Reshaping a minibinder against a bacterial phosphatase-like domain

The surface this binder covers is made of two helical stretches and the loops beside them. It mixes valines, an alanine, a threonine and a histidine with several acidic side chains, and it belongs to a bacterial protein known as beta-lactamase hydrolase-like protein phosphatase-like domain-containing protein.

The target sequence: MIIRKLTPDLAVADQLTLDDLEAVKDAGYKAVVCNRPDEEGEPHAEAEAMAKKASLLGLEFRYLPVNGGNITDRDVEQHAAVLAEVPAPALTYCRSGTRCAKLWALAEAGKRDVTTLVETVDKAGLSIVDIAHRL

The starting design, a 75-residue minibinder: SEQEEVEALMSPEERRLFQKVVRRLRKVERMAGTSGAEEMIRFLMKEFYKSREKFMTLLRLLIRELEGKIEELAQ

Predicted starting complex, target first:
């Protein structure tokens, strides 16, 4: 698990295990949002099991699967709405964290400069410059 | 063309990096069977007029991303 902070209230991460949720709670996160579809790629901890473990730990959990190859305006809108509802700080995760960072940046488009968004993600160790034209 | 007109305004270094990015965008599009290279090129030309410093930052990040993508697709 690699946690990559984007703002004081939001971080993104690669795929979490069930055991990682204990570390997420201990790090002070209040909510976890999964952007990776259960059926995507190699086997990984599925959303239902993650939600049950998060509930036992007192973490709010949301399942918002997004196709990283085709992030739609609706995906961005729904993701932003969920982040506004859940307690902060929140952690979002997918396979690598990149799709999560793209969702954040697309929601911030027009509110922050393109280069600021791209550099914020780059400094966190990910790359979203391939969608700079959408920001 | 519009691209040739914008390139004429660039310094030699700016033009060299921009042309490198353009070639790599088109190469990835061909290798992956995707679209979007021309849209990114138009976006970059607009950014050149807004801030040359930010334009160059975007080019450097794109080169790194695209070189990594080409390497991945070649495997």
């Amino acid at each position: 698990m690699i946690i990559r902070k984007l703002t004081p209230d939001l971080a993104v991460a690669d795929q979490l295990t069930l055991d990682d949720l204990e570390a997420v709670k201990d790090a002070g996160y209040k909510a976890v949002v999964c952007n990776r579809p259960d059926e995507e790629g190699e086997p990984h901890a599925e959303a239902e099991a993650m939600a049950k473990k998060a509930s036992l730990l007192g973490l709010e959990f949301r399942y918002l699967p997004v196709n990283g190859g085709n992030i739609t305006d609706r995906d961005v809108e729904q993701h932003a709405a969920v982040l506004a509802e859940v307690p902060a700080p929140a952690l979002t995760y997918c396979r690598s964290g990149t799709r999560c960072a793209k969702l954040w940046a697309l929601a911030e488009a027009g509110k922050r400069d393109v280069t600021t968004l791209v550099e914020t993600v780059d400094k966190a160790g990910l790359s979203i410059v391939d969608i700079a034209h959408r920001l | 063309s519009e691209q040739e007109e914008v390139e004429a305004l660039m310094s030699p270094e700016e033009r060299r990096l921009f042309q490198k990015v353009v070639r790599r965008l088109r190469k990835v599009e061909r290798m992956a069977g995707t679209s979007g290279a021309e849209e990114m090129i138009r976006f970059l030309m607009k950014e050149f007029y807004k801030s040359r410093e930010k334009f160059m930052t975007l080019l450097r990040l794109l080169i790194r991303e695209l070189e990594g993508k080409i390497e991945e697709l070649a495997q």

All structures and binding outcomes here come from predictions of the interface, not from measurements. The binder meets the target with its third and fourth helices. Each trial makes one swap in the parent, meaning the best design so far, and is compared with it.

Trial 1 is L58F, in the binder's fourth helix, where Leu58 only grazes the target's Thr115, Val118 and Val129. Predicted binding is weaker. The phenylalanine rests against target Val114, Thr115 and Val118, but binder Lys54 stops packing against Asp113, and binder Thr57 leaves Thr115 and Glu119. The ring probably makes room for itself at its neighbours' expense.

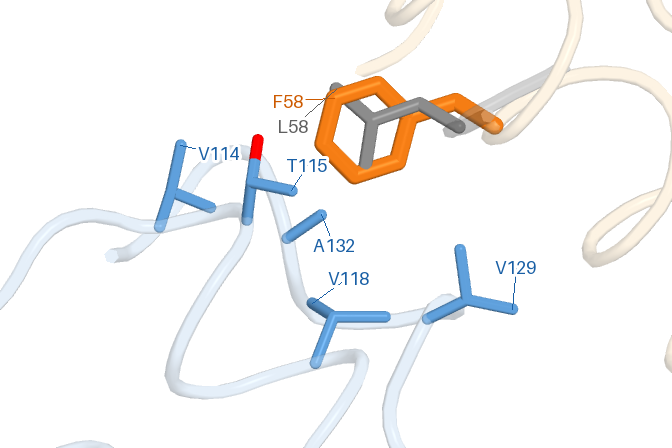
L58F, with the old side chain in gray, the new one in orange, and target Val114, Thr115, Val118, Val129 and Ala132 in blue. Each close-up shows one of several predicted models, with close polar atoms joined by dashes; the discussion ignores those that don't recur across predictions.

Trial 2, K54Y, replaces a fourth-helix lysine that lies against target Asp113 and Thr115 and forms a salt bridge with the aspartate. Predicted binding is about the same, so the parent stays. The tyrosine contacts target Val114, Thr115 and Val118 and hydrogen-bonds to the backbone of Ala132. The binder shifts: its Leu58 reaches Ala132 and its Glu53 meets Thr115, though close to the like-charged Asp113, while its Glu39 and Met40 lose their target contacts. Gains and losses appear to cancel.

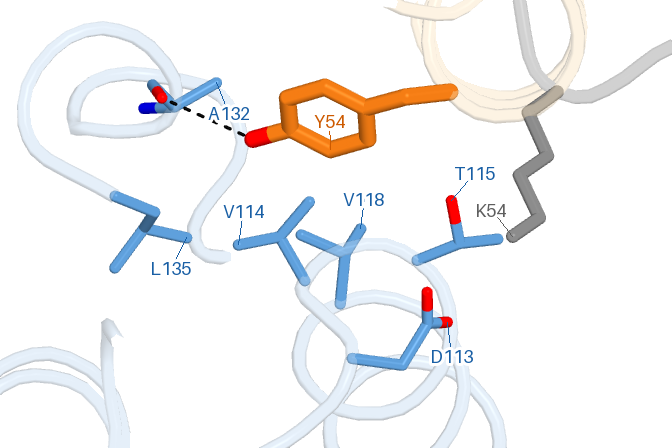
K54Y beside target Asp113, Val114, Thr115, Val118 and Ala132.

In trial 3, L61W puts tryptophan in place of a fourth-helix leucine that touches target Asp122 and Val129. The swap is expected to leave affinity much as it was. The larger ring spans target Thr115, Val118, Glu119 and Val129, and binder Leu58 settles against Thr115, but binder Thr57 loses Thr115 and Glu119. This looks like another even trade.

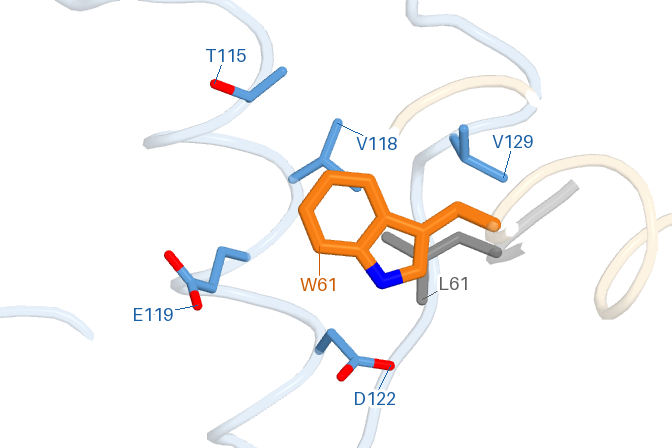
L61W with target Thr115, Val118, Glu119, Asp122 and Val129.

Trial 4, E39K, reverses a charge in the third helix, where Glu39 leans on target His133. Predicted binding hardly moves. The lysine only brushes the histidine, suggesting that neither this contact nor the sign of the charge matters much.

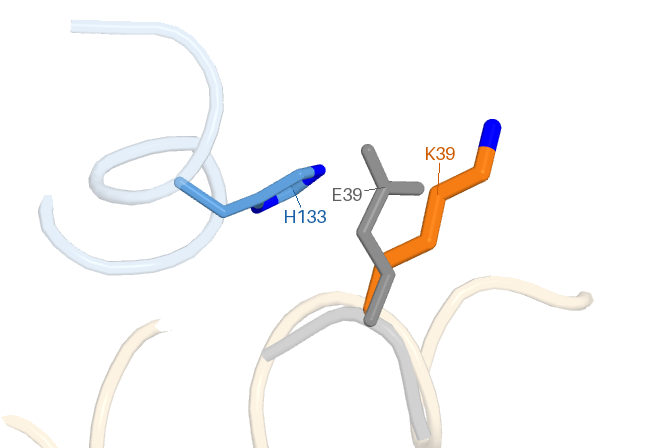
E39K next to target His133.

Trial 5 moves one residue along with M40Q. The methionine lies against target Asp130 and His133. The variant is expected to be a far weaker binder, and it cannot be placed on the target with confidence. Glutamine is similar in length but ends in a polar amide, so the site may depend on methionine's flexible, nonpolar surface.

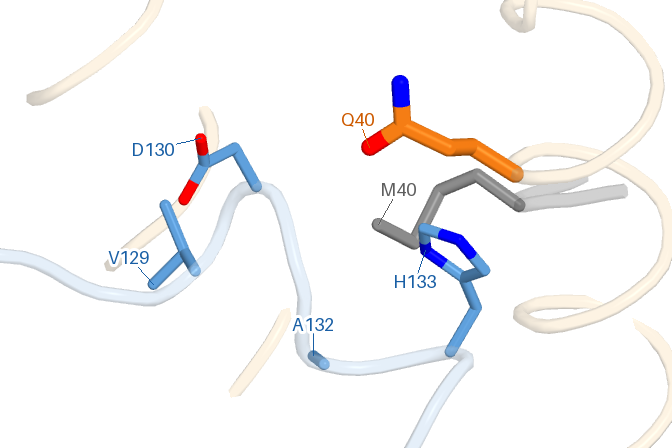
M40Q with target Val129, Asp130, Ala132 and His133.

Trial 6, L61V, shortens the leucine that contacts target Asp122 and Val129. This is expected to reduce affinity sharply, and no reliable bound arrangement emerges. Since tryptophan is tolerated here, the likely problem is that valine has too little reach.

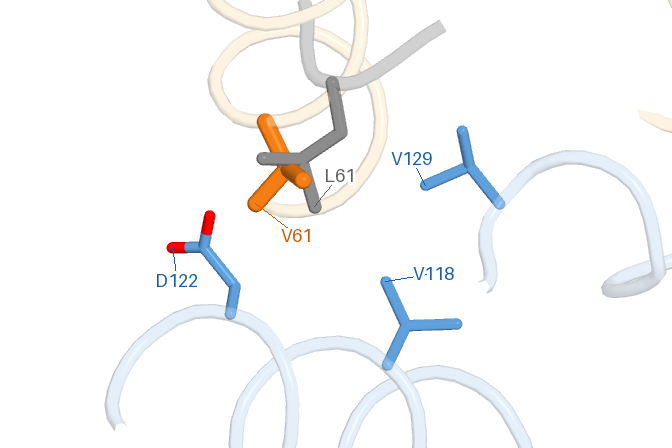
L61V near target Val118, Asp122 and Val129.

Trial 7 is E47M, at a third-helix glutamate with no consistent target contact. Predicted binding is much stronger, and this design becomes the parent. Met47 just reaches target Val114, and binder Leu58 now sits against Thr115. Those small changes do not explain so large a gain. One possibility is that a nonpolar side chain is easier to hold beside a valine than a charged one, particularly on an acidic surface.

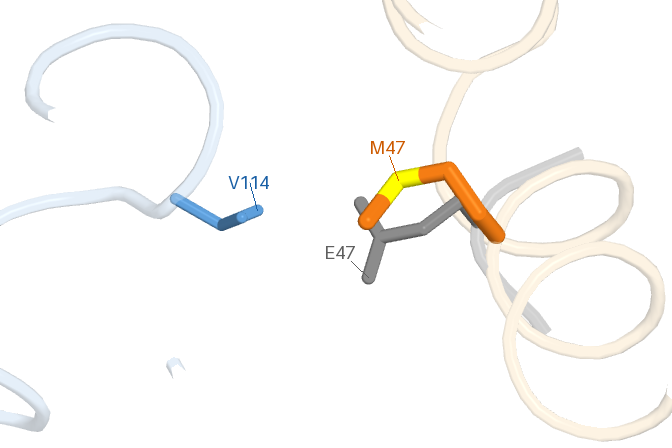
E47M beside target Val114.

Trial 8 makes Y49K in the new parent, changing a third-helix tyrosine that has no lasting contact with the target. Predicted binding is essentially unchanged. The lysine also stays clear of the target, which probably explains the tolerance.

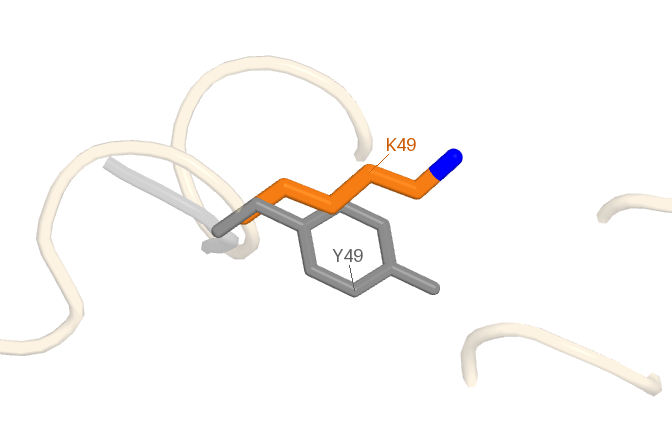
Y49K, with no target residue near enough to be drawn.

Trial 9, K54G, removes the side chain that touches target Thr115 and pairs with Asp113. The variant is expected to bind about as well as the parent. Glycine makes only glancing contact with Thr115, while binder Met47 closes on target Val114 and binder Leu58 on Val118. Either that packing compensates, or the salt bridge is worth little, as is common for those exposed to water.

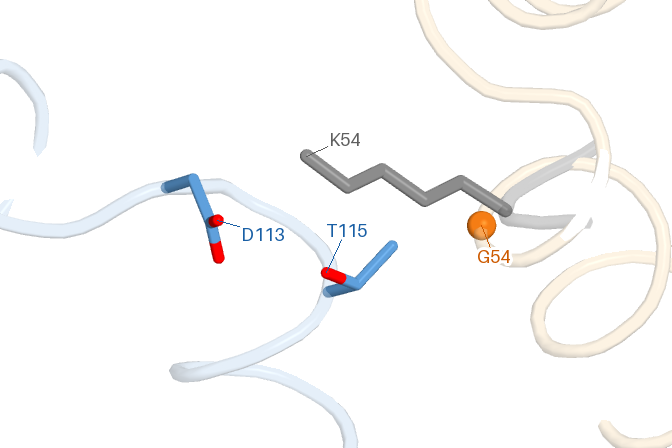
K54G with target Asp113 and Thr115.

In trial 10, F43N replaces a third-helix phenylalanine that rests on target Val114, Ala132 and His133. Predicted binding is far weaker, with no dependable placement of the binder. The ring bridges both helical stretches of the site, and a small polar asparagine presumably cannot do that job.

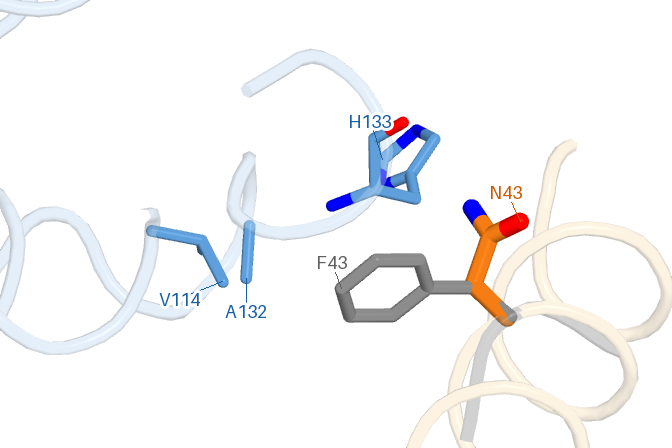
F43N laid onto the parent's pose, with target Val114, Ala132 and His133.

Trial 11, I63E, puts a charge on the fourth helix at an isoleucine that makes no regular target contact. Expected affinity stays level. The glutamate finds no partner either, so it is probably too far from the target's acids to matter.

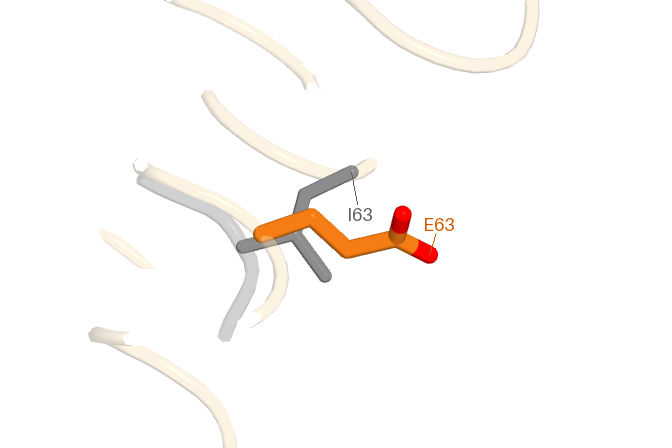
I63E, with no target residue within drawing distance.

Trial 12, E39N, returns to the glutamate lying against target His133. Predicted binding is similar to the parent's. The shorter, neutral asparagine only skims the histidine, again suggesting a dispensable contact.

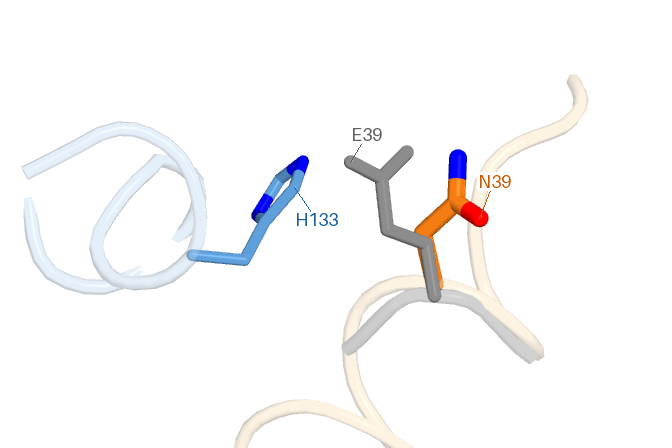
E39N beside target His133.

Trial 13 is L58Y, at the leucine that in this parent sits against target Thr115. The swap is expected to reduce affinity greatly, and the binder's position becomes uncertain. A bulky ring with a polar hydroxyl may simply not fit the space.

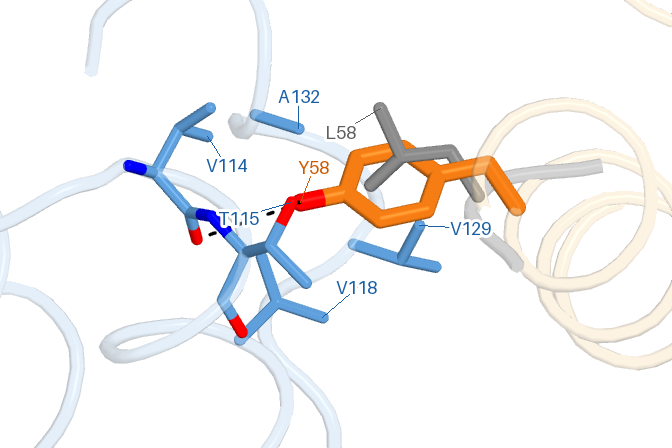
L58Y among target Val114, Thr115, Val118, Val129 and Ala132.

Trial 14 repeats L58F, now with Met47 present and the leucine touching target Thr115. Predicted binding is much weaker. The ring contacts target Val114, Thr115, Val118 and Ala132, while binder Lys54 again loses its packing against Asp113. Phenylalanine has no hydroxyl, so bulk or shape is the likelier problem for both aromatics. Touching more of the target need not mean fitting it better.

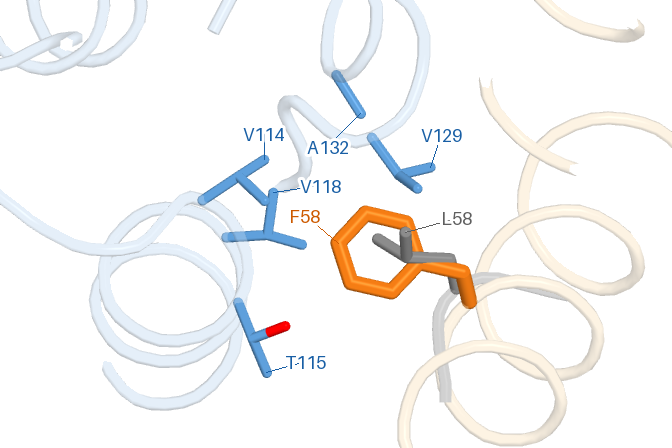
L58F with target Val114, Thr115, Val118, Val129 and Ala132.

Trial 15, E39I, gives a nonpolar side chain to the position where glutamate meets target His133. Predicted binding holds steady. Isoleucine keeps the histidine contact, so this position seems indifferent to quite different chemistries.

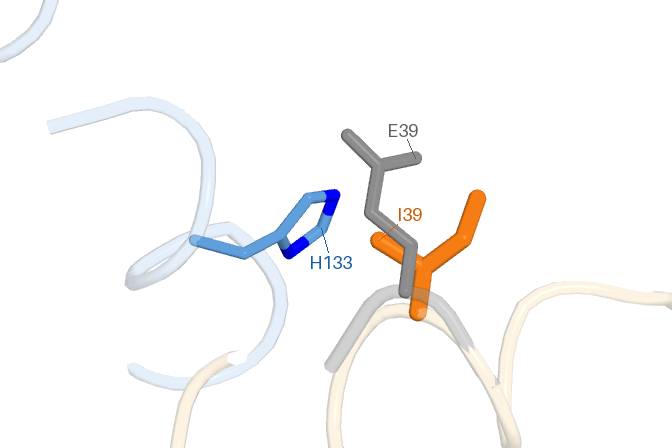
E39I next to target His133.

Trial 16 is E65Y, in the fourth helix. Glu65 hydrogen-bonds to target Ser127 and touches Val129, with its negative charge close to that of Asp130. The swap is expected to enhance affinity, and it joins E47M in the parent. Tyrosine gives up the hydrogen bond and lies against both Val129 and Asp130. Relief of charge repulsion and broader packing probably both help, though one swap cannot separate them.

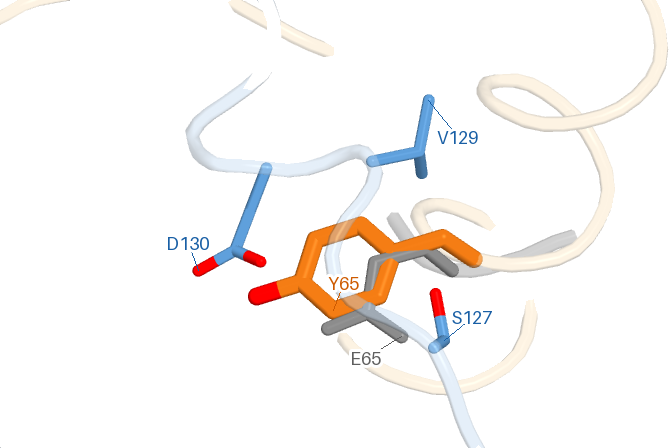
E65Y with target Ser127, Val129 and Asp130.

Trial 17 makes L61V in this parent, where the leucine still contacts target Asp122 and Val129. The variant is expected to be a much weaker binder. Valine touches target Val118 and Val129 but not Asp122, and binder Leu58 gains contact with Val118. Short reach remains a plausible cause, and valine's branching near the backbone also suits a helix poorly.

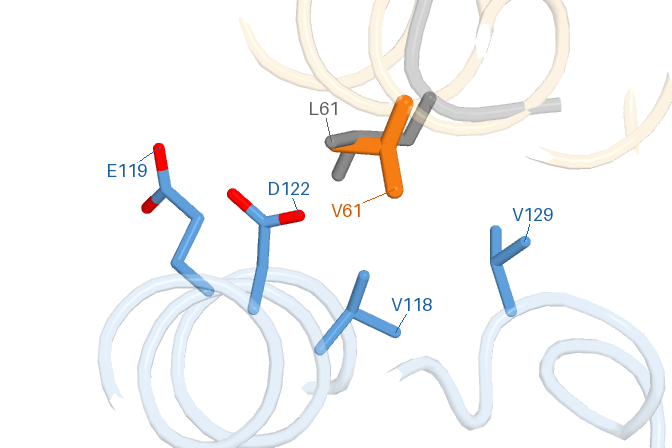
L61V with target Val118, Glu119, Asp122 and Val129.

The best design overall is E47M+E65Y. Its interface is modelled with confidence, and it is expected to be a far stronger binder than the starting design.

Its sequence: SEQEEVEALMSPEERRLFQKVVRRLRKVERMAGTSGAEEMIRFLMKMFYKSREKFMTLLRLLIRYLEGKIEELAQ

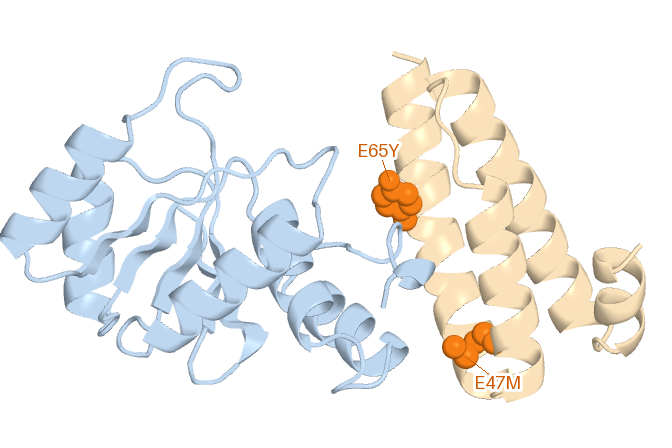
The final complex, with the target in pale blue, the binder in pale orange, and the side chains changed by E47M+E65Y as orange spheres.

For this target, the predictions favor a nonpolar core with well-matched side chains: an aromatic ring at binder position 43 across target Val114, Ala132 and His133, a methionine at 40 against Asp130 and His133, a leucine at 58 by Thr115, and at least leucine's reach at 61, over Val129. Around that core, they favor replacing two binder glutamates, with methionine at 47 near target Val114 and tyrosine at 65 over Val129 and Asp130. Binder positions 39, 49, 54 and 63 tolerate every swap tried. What the predictions disfavor is a polar amide at binder position 40 or 43, an aromatic ring at 58, a valine at 61, and a negative charge at 65 facing the target's Asp130.